Mutating a nanobody against a SigE family sigma factor

How does a small protein grip a surface that is both greasy and charged? This site on a SigE family RNA polymerase sigma factor from Acidimicrobiia mixes leucines, isoleucines and aromatic rings with acidic and basic side chains, spread over helices and loops. A binder has to cover the nonpolar parts without stranding charges away from water. Ours is a nanobody, with binding loops CDR1, CDR2 and CDR3, and residues are numbered sequentially along each chain.

The target sequence: MTIPCEDPRSAAEDGHAREPSSFDRFFRDQYPTTVRLAHLLTGSNAIAEELAQDAFAQIYRRFDTIREPRPYLRATTVNVCRNWHRRRTREVDRFRRHGATTTDASDPVDELIDIIADLSYRQRAVVVMRYWLDLSEADIAQALECRPGTVKSLHSRALAAIRKELP

The starting nanobody: QVQLVESGGGLVQAGGSLRLSCAASGSALFLLRSGWYRQAPGKQRELVAAIRIRGSTDYADSVKGRFTLSRDNAKNTVYLQMNSLKPEDTAVYYCNVGLAGEYWGQGTQVTVSS

Here is the predicted structure of the unmutated complex.
């Protein structure tokens, strides 16, 4: 005896026929930017998609209760990428990564990856969070589990290193 | 929290010049793409000029040779020098800054009379 399949059109879907949910709209709007943020943090496009999807899955469970979903998503993405970084001591995966020499120079994400390629992970993370996410030193310090003075030092050294590479 | 302060717009006769400025605070401009867009009444906003992080510039075909975009990293400011202005350059000009272009100025009116 086979169990009948559920009607694919649930009562909720029938009540909102052909209209995407607010999460679906949020996902479509934010996915490219979130993947790019994760790409900047990890240096790997392949890992970036996996981590971005993990971040969206985490936010999905709470989406209707989150007042400001875009800042929350960005913070979640930063945390997921940080956890990936901690685990990658088992991997030989440099930031600049396989195939980086063929990147599209007009893409802002690829341009920044190239400029920050020689920074340490923590220096790179500070630059990305400060300038991509506009986070405070205190928020960056919490995300990196270091003191605010360390964030200030990482920031200053990162900017000095980058400034040497620019006209 | 990037804040943008635009200046330099106004009324000018055809053939004249204006210099637009956009000063950024709360960010290091040399780490961001920056530039100018414009929107004429009844038209879509269009790119005028942009400068990449590494300093290369792009211009709309309609302004090449007349407009020059430059960046002063010490002052955290991007400039648009507009020469040989034409009535069709009349628009609101917007400074645009960010890795994904997420920060916009409030706009400055440029009006070119014939």
């Amino acid at each position: 005896m086979t169990i009948p399949c559920e009607d694919p059109r649930s009562a909720a879907e029938d009540g909102h026929a052909r209209e995407p949910s607010s999460f679906d709209r949020f996902f479509r709007d934010q996915y490219p930017t979130t993947v790019r943020l994760a790409h900047l943090l990890t240096g790997s496009n392949a890992i970036a998609e996996e981590l971005a999807q993990d971040a969206f899955a985490q936010i999905y469970r709470r989406f209707d209760t989150i007042r400001e979903p875009r800042p929350y998503l960005r913070a979640t993405t930063v945390n997921v990428c940080r956890n990936w970084h901690r685990r990658r001591t088992r991997e030989v995966d440099r930031f600049r990564r396989h195939g980086a020499t063929t990147t599209d120079a007009s893409d802002p994400v690829d341009e920044l990856i190239d400029i920050i390629a020689d920074l340490s992970y923590r220096q790179r993370a500070v630059v990305v969070m400060r300038y991509w996410l506009d986070l405070s030193e205190a928020d960056i310090a919490q995300a990196l589990e270091c003191r605010p003075g360390t964030v200030k030092s990482l920031h200053s050294r990162a900017l000095a290193a980058i400034r040497k590479e620019l006209p | 929290q990037v804040q943008l302060v635009e200046s330099g717009g106004g009324l000018v006769q055809a053939g004249g010049s204006l210099r637009l400025s956009c000063a950024a605070s709360g960010s290091a401009l040399f780490l961001l793409r920056s530039g100018w867009y414009r929107q004429a009444p009844g038209k879509q906003r269009e790119l005028v000029a942009a400068i990449r992080i590494r300093g290369s510039t792009d211009y709309a075909d309609s302004v090449k040779g007349r407009f020059t975009l430059s960046r002063d990293n010490a002052k955290n400011t991007v400039y648009l020098q507009m020469n040989s202005l034409k009535p069709e350059d009349t628009a609101v000009y917007y400074c645009n800054v960010g890795l994904a272009g997420e920060y916009w100025g409030q706009g400055t009116q440029v009006t070119v009379s014939s």

All structures and binding effects here are inferred by computation, and none is observed experimentally. In each round a script mutates the parent sequence, meaning the best design so far. Mutations always refer to the nanobody.

Round 1 tries A28I/I53Q/A100T, which loses to the parent sequence on predicted affinity. In the parent, CDR1's Ala28 rests on target Tyr131 and CDR3's Ala100 on target Trp132. CDR2's Ile53 lies against target Glu111 and Ile115, and its backbone hydrogen-bonds to that glutamate. The variant cannot be placed reliably, so we cannot tell whether the added bulk or the polar glutamine is responsible.

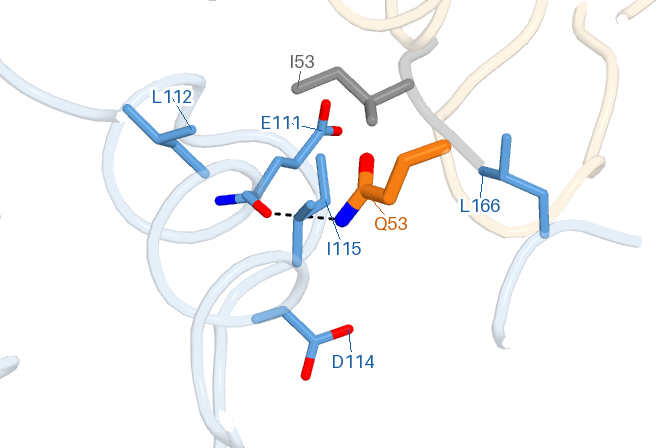
I53Q near target Glu111, Asp114 and Ile115, with the old side chain in gray, the new one in orange and target residues in blue. Dashes in these pictures mark polar contacts in a single prediction; the discussion ignores those that don't recur across predictions.

In round 2, the G26S variant probably binds about as strongly as the parent sequence. The backbone of Gly26, in CDR1, hydrogen-bonds to target Arg130, whereas the serine holds no lasting contact. That bond seems to contribute little, and the parent stays.

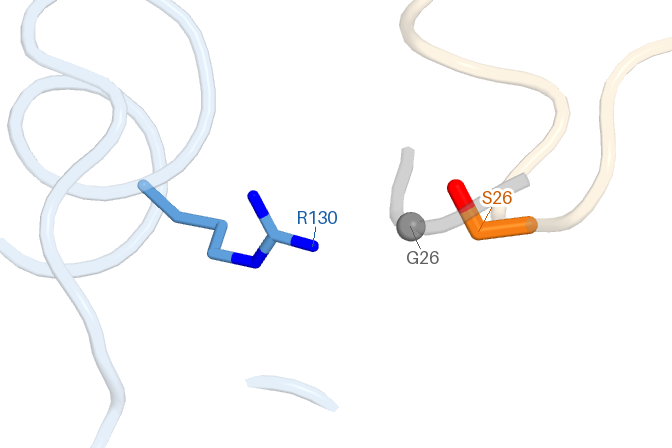
G26S beside target Arg130.

Round 3 brings L31F/R33Y/A100L, with no predicted gain or loss. In CDR1, Leu31 nestles among target Tyr131, Leu159 and Ile162, and Arg33 grazes the region around target Pro108. Neither aromatic replacement keeps a stable contact. Meanwhile the nanobody shifts, and Leu100 reaches beyond target Trp132 to Pro108, Val109 and Leu112. New nonpolar contact in CDR3 may offset what CDR1 gives up. The parent is unchanged.

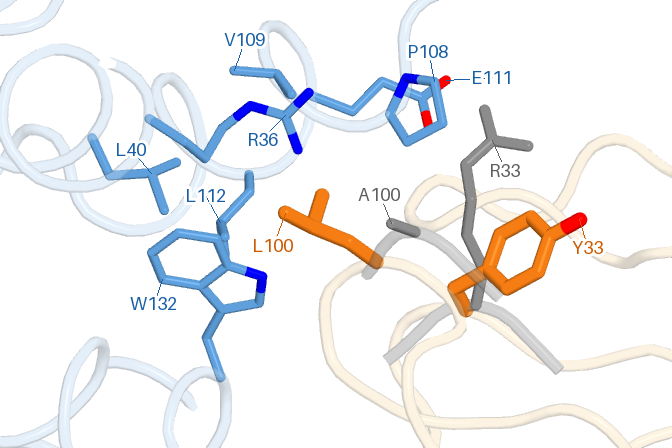
A100L and R33Y, with target Pro108, Val109, Glu111, Leu112 and Trp132.

With R52K, in round 4, the target is predicted to find the nanobody a tighter partner. Arg52, in CDR2, only brushes target Ala105, Ser106 and Glu111. Lysine hydrogen-bonds to the backbone of Ala105, and the nanobody's Arg33 now does so too. The charge is the same, so the compact amino group presumably suits this loop better and may leave room for Arg33. R52K joins the parent sequence.

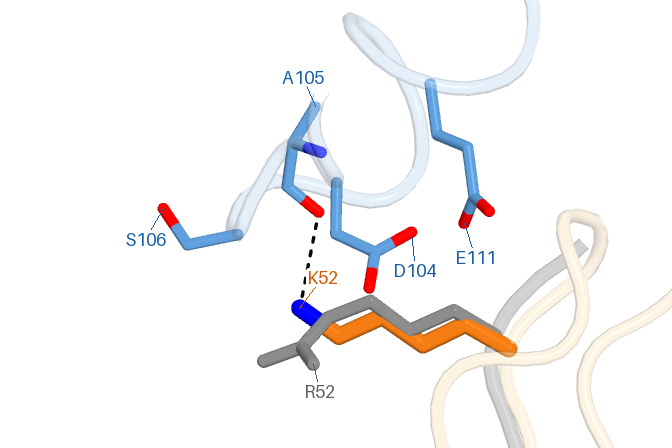
R52K with target Asp104, Ala105, Ser106 and Glu111.

Round 5 tests R33K/R54D/Y103S, which loses heavily on predicted affinity and yields no trustworthy pose. The parent's Arg33 bonds to the backbone of target Ala105 and Ser106, lies against Pro108 and forms a salt bridge with Glu111. Lysine has fewer hydrogen-bond donors to share out. CDR2's Arg54 pairs with target Asp114, which an aspartate would be expected to repel, while CDR3's Tyr103 only skims target Asp134. The two arginine mutations are plausible culprits, but neither is tested alone.

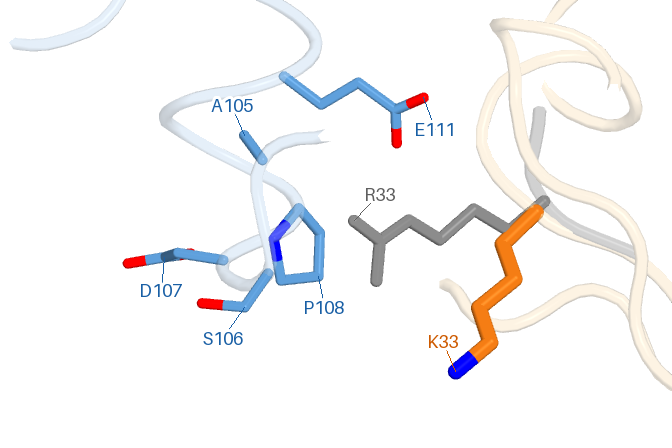
R33K, laid onto the parent's pose, near target Ala105 to Pro108 and Glu111.

In round 6, the A28D/F30L/S56I variant probably binds as strongly as the parent sequence. Asp28 keeps alanine's contact with target Tyr131 and adds a salt bridge to Arg163. In the same loop, Phe30 covers target Leu159, Ile162, Arg163 and Leu166, but leucine retains only Arg163 and Leu166. CDR2's Ser56 is faintly in touch with target Asp104, and isoleucine finds no partner. Gains and losses may cancel, and nothing is carried forward.

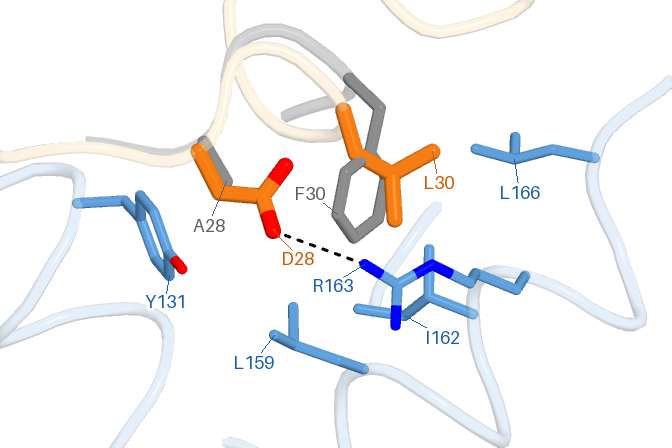
F30L and A28D among target Tyr131, Leu159, Ile162, Arg163 and Leu166.

Round 7 gives G26S/S27T/A28D, a keeper that is predicted to bind better. Ser26 preserves the backbone bond to target Arg130, and Thr27, like the serine before it, just grazes Arg130 and Tyr131. Asp28 rests on target Tyr131 and also hydrogen-bonds to it, which alanine's methyl group cannot do. That is the visible gain, although the credit belongs to the set, and all three CDR1 mutations enter the parent sequence.

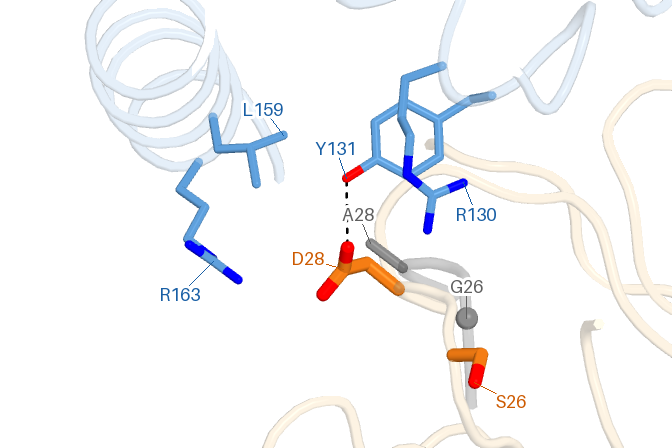
A28D and G26S with target Arg130, Tyr131, Leu159 and Arg163.

Given D28K/I53Y/R54I in round 8, the target should find the nanobody a far looser partner, according to the prediction. The pose is different altogether. Lys28 leaves target Tyr131 for Ile115, and Tyr53 moves toward Pro108 and Leu112 while bonding to Glu111. Ile54 lacks arginine's salt bridge to target Asp114 and lands on Val109, Leu112 and Trp132. Fresh contacts in a rearranged complex need not repay those lost.

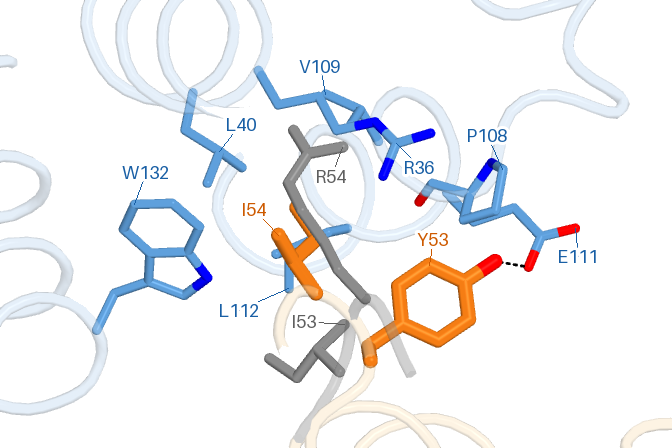
R54I and I53Y near target Pro108, Val109, Glu111, Leu112 and Trp132, with the old binder laid onto the new pose.

Round 9 tries F30L/A100G/G101R, which beats the parent sequence on predicted affinity. Leu30 gives up target Leu159 but keeps Ile162, Arg163 and Leu166. In CDR3, Gly100 loses most of alanine's contact with target Trp132, while Arg101 forms a salt bridge with Asp134 where glycine had no partner. Elsewhere, Asp28 trades its hydrogen bond to target Tyr131 for a salt bridge to Arg163, and Leu31 reaches target Val127. Better charge pairing is a reasonable explanation, though no mutation is isolated. All three are carried forward.

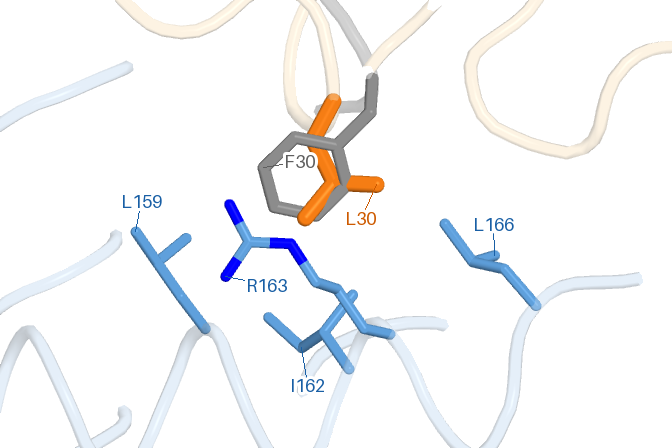
F30L with target Leu159, Ile162, Arg163 and Leu166.

In round 10, the T27N variant probably binds about as strongly as the new parent. Threonine hardly meets target Tyr131, whereas asparagine's amide hydrogen-bonds to Arg163. The nanobody's Leu29 also engages Tyr131, and Asp28 bonds to Arg163 through its backbone. However, Asp28 loses its salt bridge, and Leu30 lets go of target Ile162 and Arg163. This looks like an even exchange, and Thr27 stays.

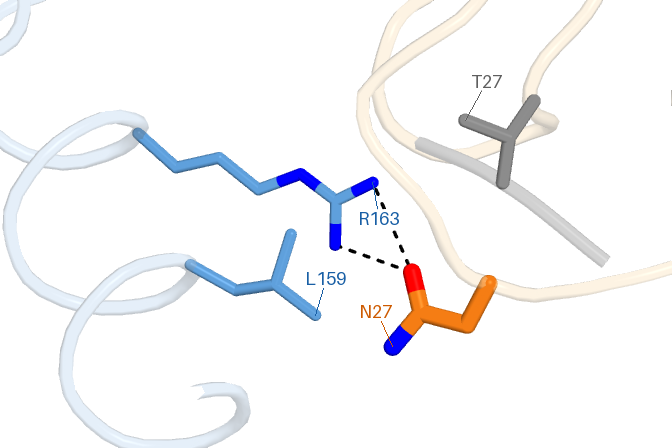
T27N near target Leu159 and Arg163, with the old binder laid onto the new pose.

Round 11 brings G98R, one to drop, as it is predicted to bind much worse. Gly98, in CDR3, has no regular partner, and arginine does reach target Pro108. But the pose shifts, and despite some new CDR1 contacts, Asp28 comes off target Tyr131 and Leu30 off Arg163 and Leu166. Glycine may matter here because its small size lets the rest of the nanobody seat properly.

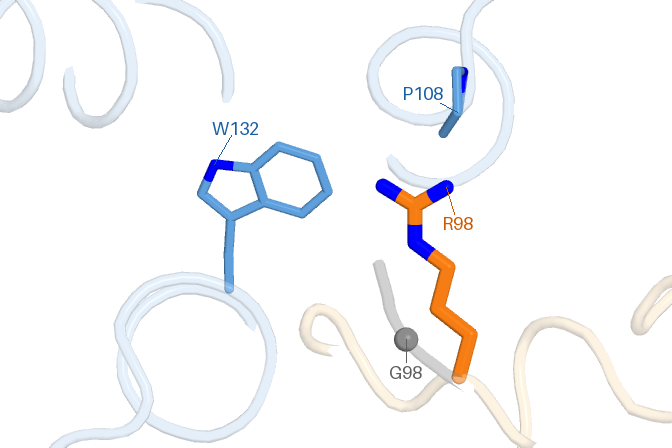
G98R beside target Pro108 and Trp132.

With G100I, in round 12, the target is expected to find the nanobody a much looser partner. Isoleucine presses against target Trp132, which glycine only brushes, but the backbone of Arg54 loses its bond to target Glu111. The contacts hardly explain so large a drop. Size alone is unconvincing, since leucine is tolerated here in round 3. Branching next to the backbone, shared by the threonine of round 1, may strain the loop.

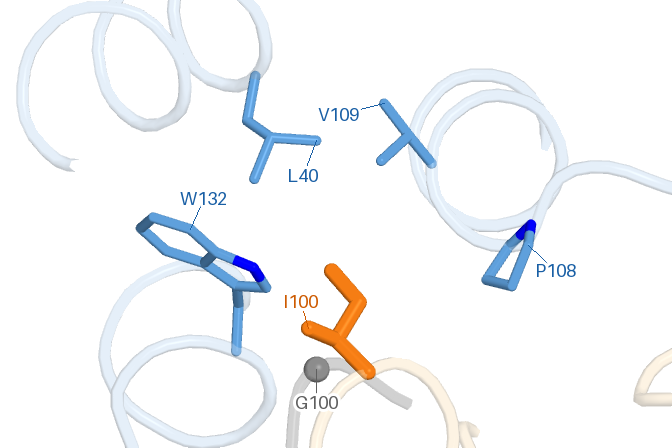
G100I with target Leu40, Pro108, Val109 and Trp132.

Round 13 tests L32F/D58N/Y103F, which falls far behind the parent sequence on predicted affinity. CDR1's Leu32 lies against target Tyr131, and phenylalanine fails to hold that contact. Tyr103 by now hydrogen-bonds to target Asp134, and removing its hydroxyl ends the bond. Position 58, in CDR2, has no steady partner either way. Although Leu99 gains target Tyr131, Leu30 loses Ile162 and Leu31 loses Val127, so the damage cannot be pinned on one site.

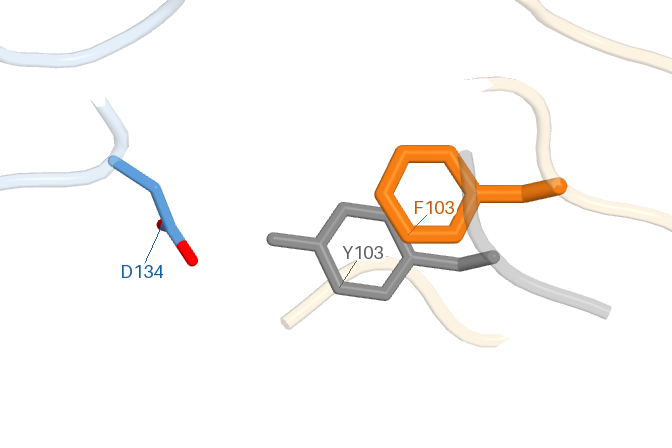
Y103F beside target Asp134.

In round 14, the D28F variant probably binds far less strongly. Phenylalanine still meets target Tyr131 but cannot form a salt bridge with Arg163. The losses spread: Leu30 leaves target Ile162, Leu31 leaves Val127, and Arg33 loses its bond to Ala105. This single mutation suggests that a small acid suits the position much better than a bulky ring, perhaps because it also helps seat CDR1.

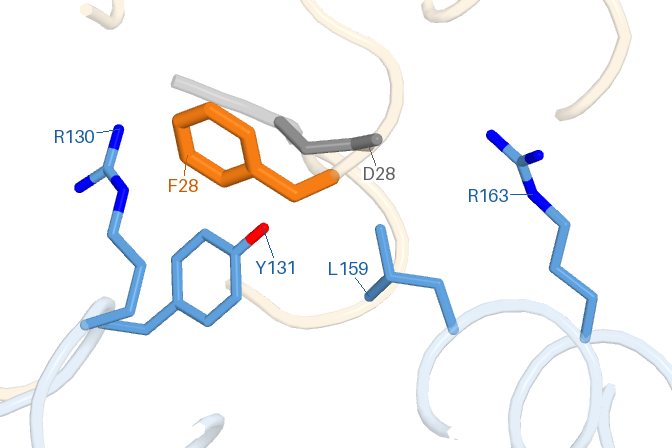
D28F among target Arg130, Tyr131, Leu159 and Arg163.

Round 15 gives R33I/K52Q/I53R, a variant to discard, with much weaker predicted binding. Ile33 keeps none of arginine's contacts with the target's loop or Glu111. Gln52 only skims Glu111, giving up lysine's salt bridge to target Asp104 and its bond to Ala105. Arg53 does pair with Glu111 and bond to the backbone of Pro108, but one relocated positive charge apparently cannot replace the network that is lost.

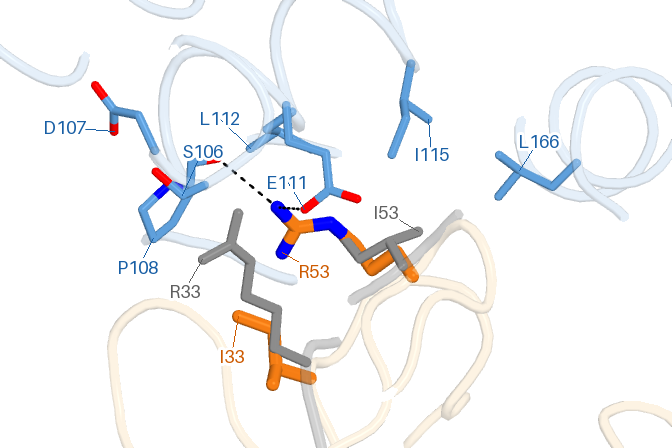
I53R and R33I with target Ser106, Pro108, Glu111, Leu112 and Ile115.

If D28F/L31K/R54I is introduced, as in round 16, the target is predicted to find the nanobody a far looser partner. No dependable pose emerges, so we must reason from the parent. The mutations remove the side chains that pair with target Arg163 and Asp114, and put a charge where Leu31 sits among target Val127, Tyr131, Leu159 and Ile162. D28F is already costly alone, so the share of the other two is unknown.

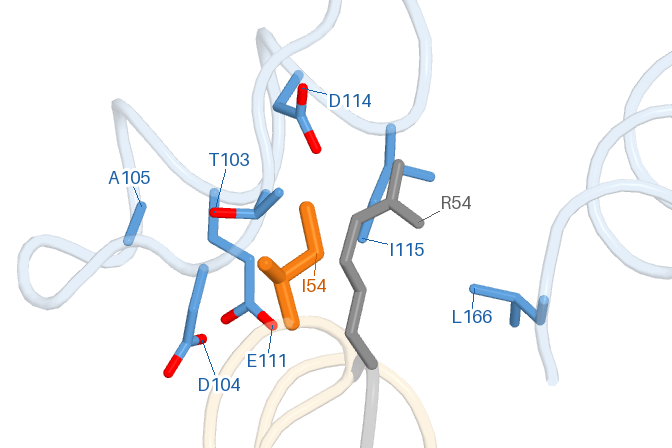
R54I, laid onto the parent's pose, near target Glu111, Asp114 and Ile115.

The best design overall is the parent sequence from round 9, carrying G26S/S27T/A28D/F30L/R52K/A100G/G101R. It is predicted to bind far better than the start, and its interface is modelled with confidence.

Its sequence: QVQLVESGGGLVQAGGSLRLSCAASSTDLLLLRSGWYRQAPGKQRELVAAIKIRGSTDYADSVKGRFTLSRDNAKNTVYLQMNSLKPEDTAVYYCNVGLGREYWGQGTQVTVSS

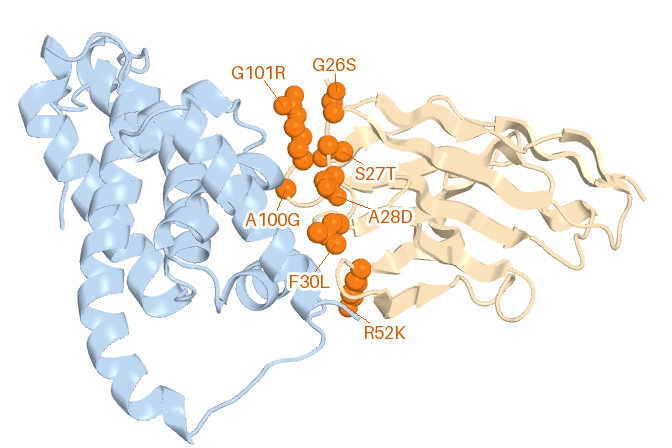
The final complex, with the target in pale blue, the nanobody in pale orange and side chains that differ from the start as orange spheres.

For this target, the predictions favor aliphatic contacts surrounded by well-matched charges. The nanobody's leucines at 30, 31 and 32 cover the patch formed by target Val127, Tyr131, Ile162 and Leu166, with Asp28 alongside to pair with target Arg163. Ile53 meets target Ile115, and Leu99 meets target Pro108, Leu112 and Trp132. The target's acids call for positive partners: Arg33 for Glu111, Lys52 for Asp104, Arg54 for Asp114 and Arg101 for Asp134. Arg33 and Lys52 also bond to the target loop's backbone, while Ser56 and Tyr103 offer hydroxyls to target Asp104 and Asp134. Many of these preferences rest on combined mutations or on the modelled structure alone.

Positions 26 and 27 appear tolerant of the small polar residues tried. The clearest things to avoid are phenylalanine at 28, arginine at 98 and isoleucine at 100, and variants that strip the positive charges from 52 or 54 also fare badly in prediction. A new contact seems worthwhile only when the existing ones are not sacrificed for it.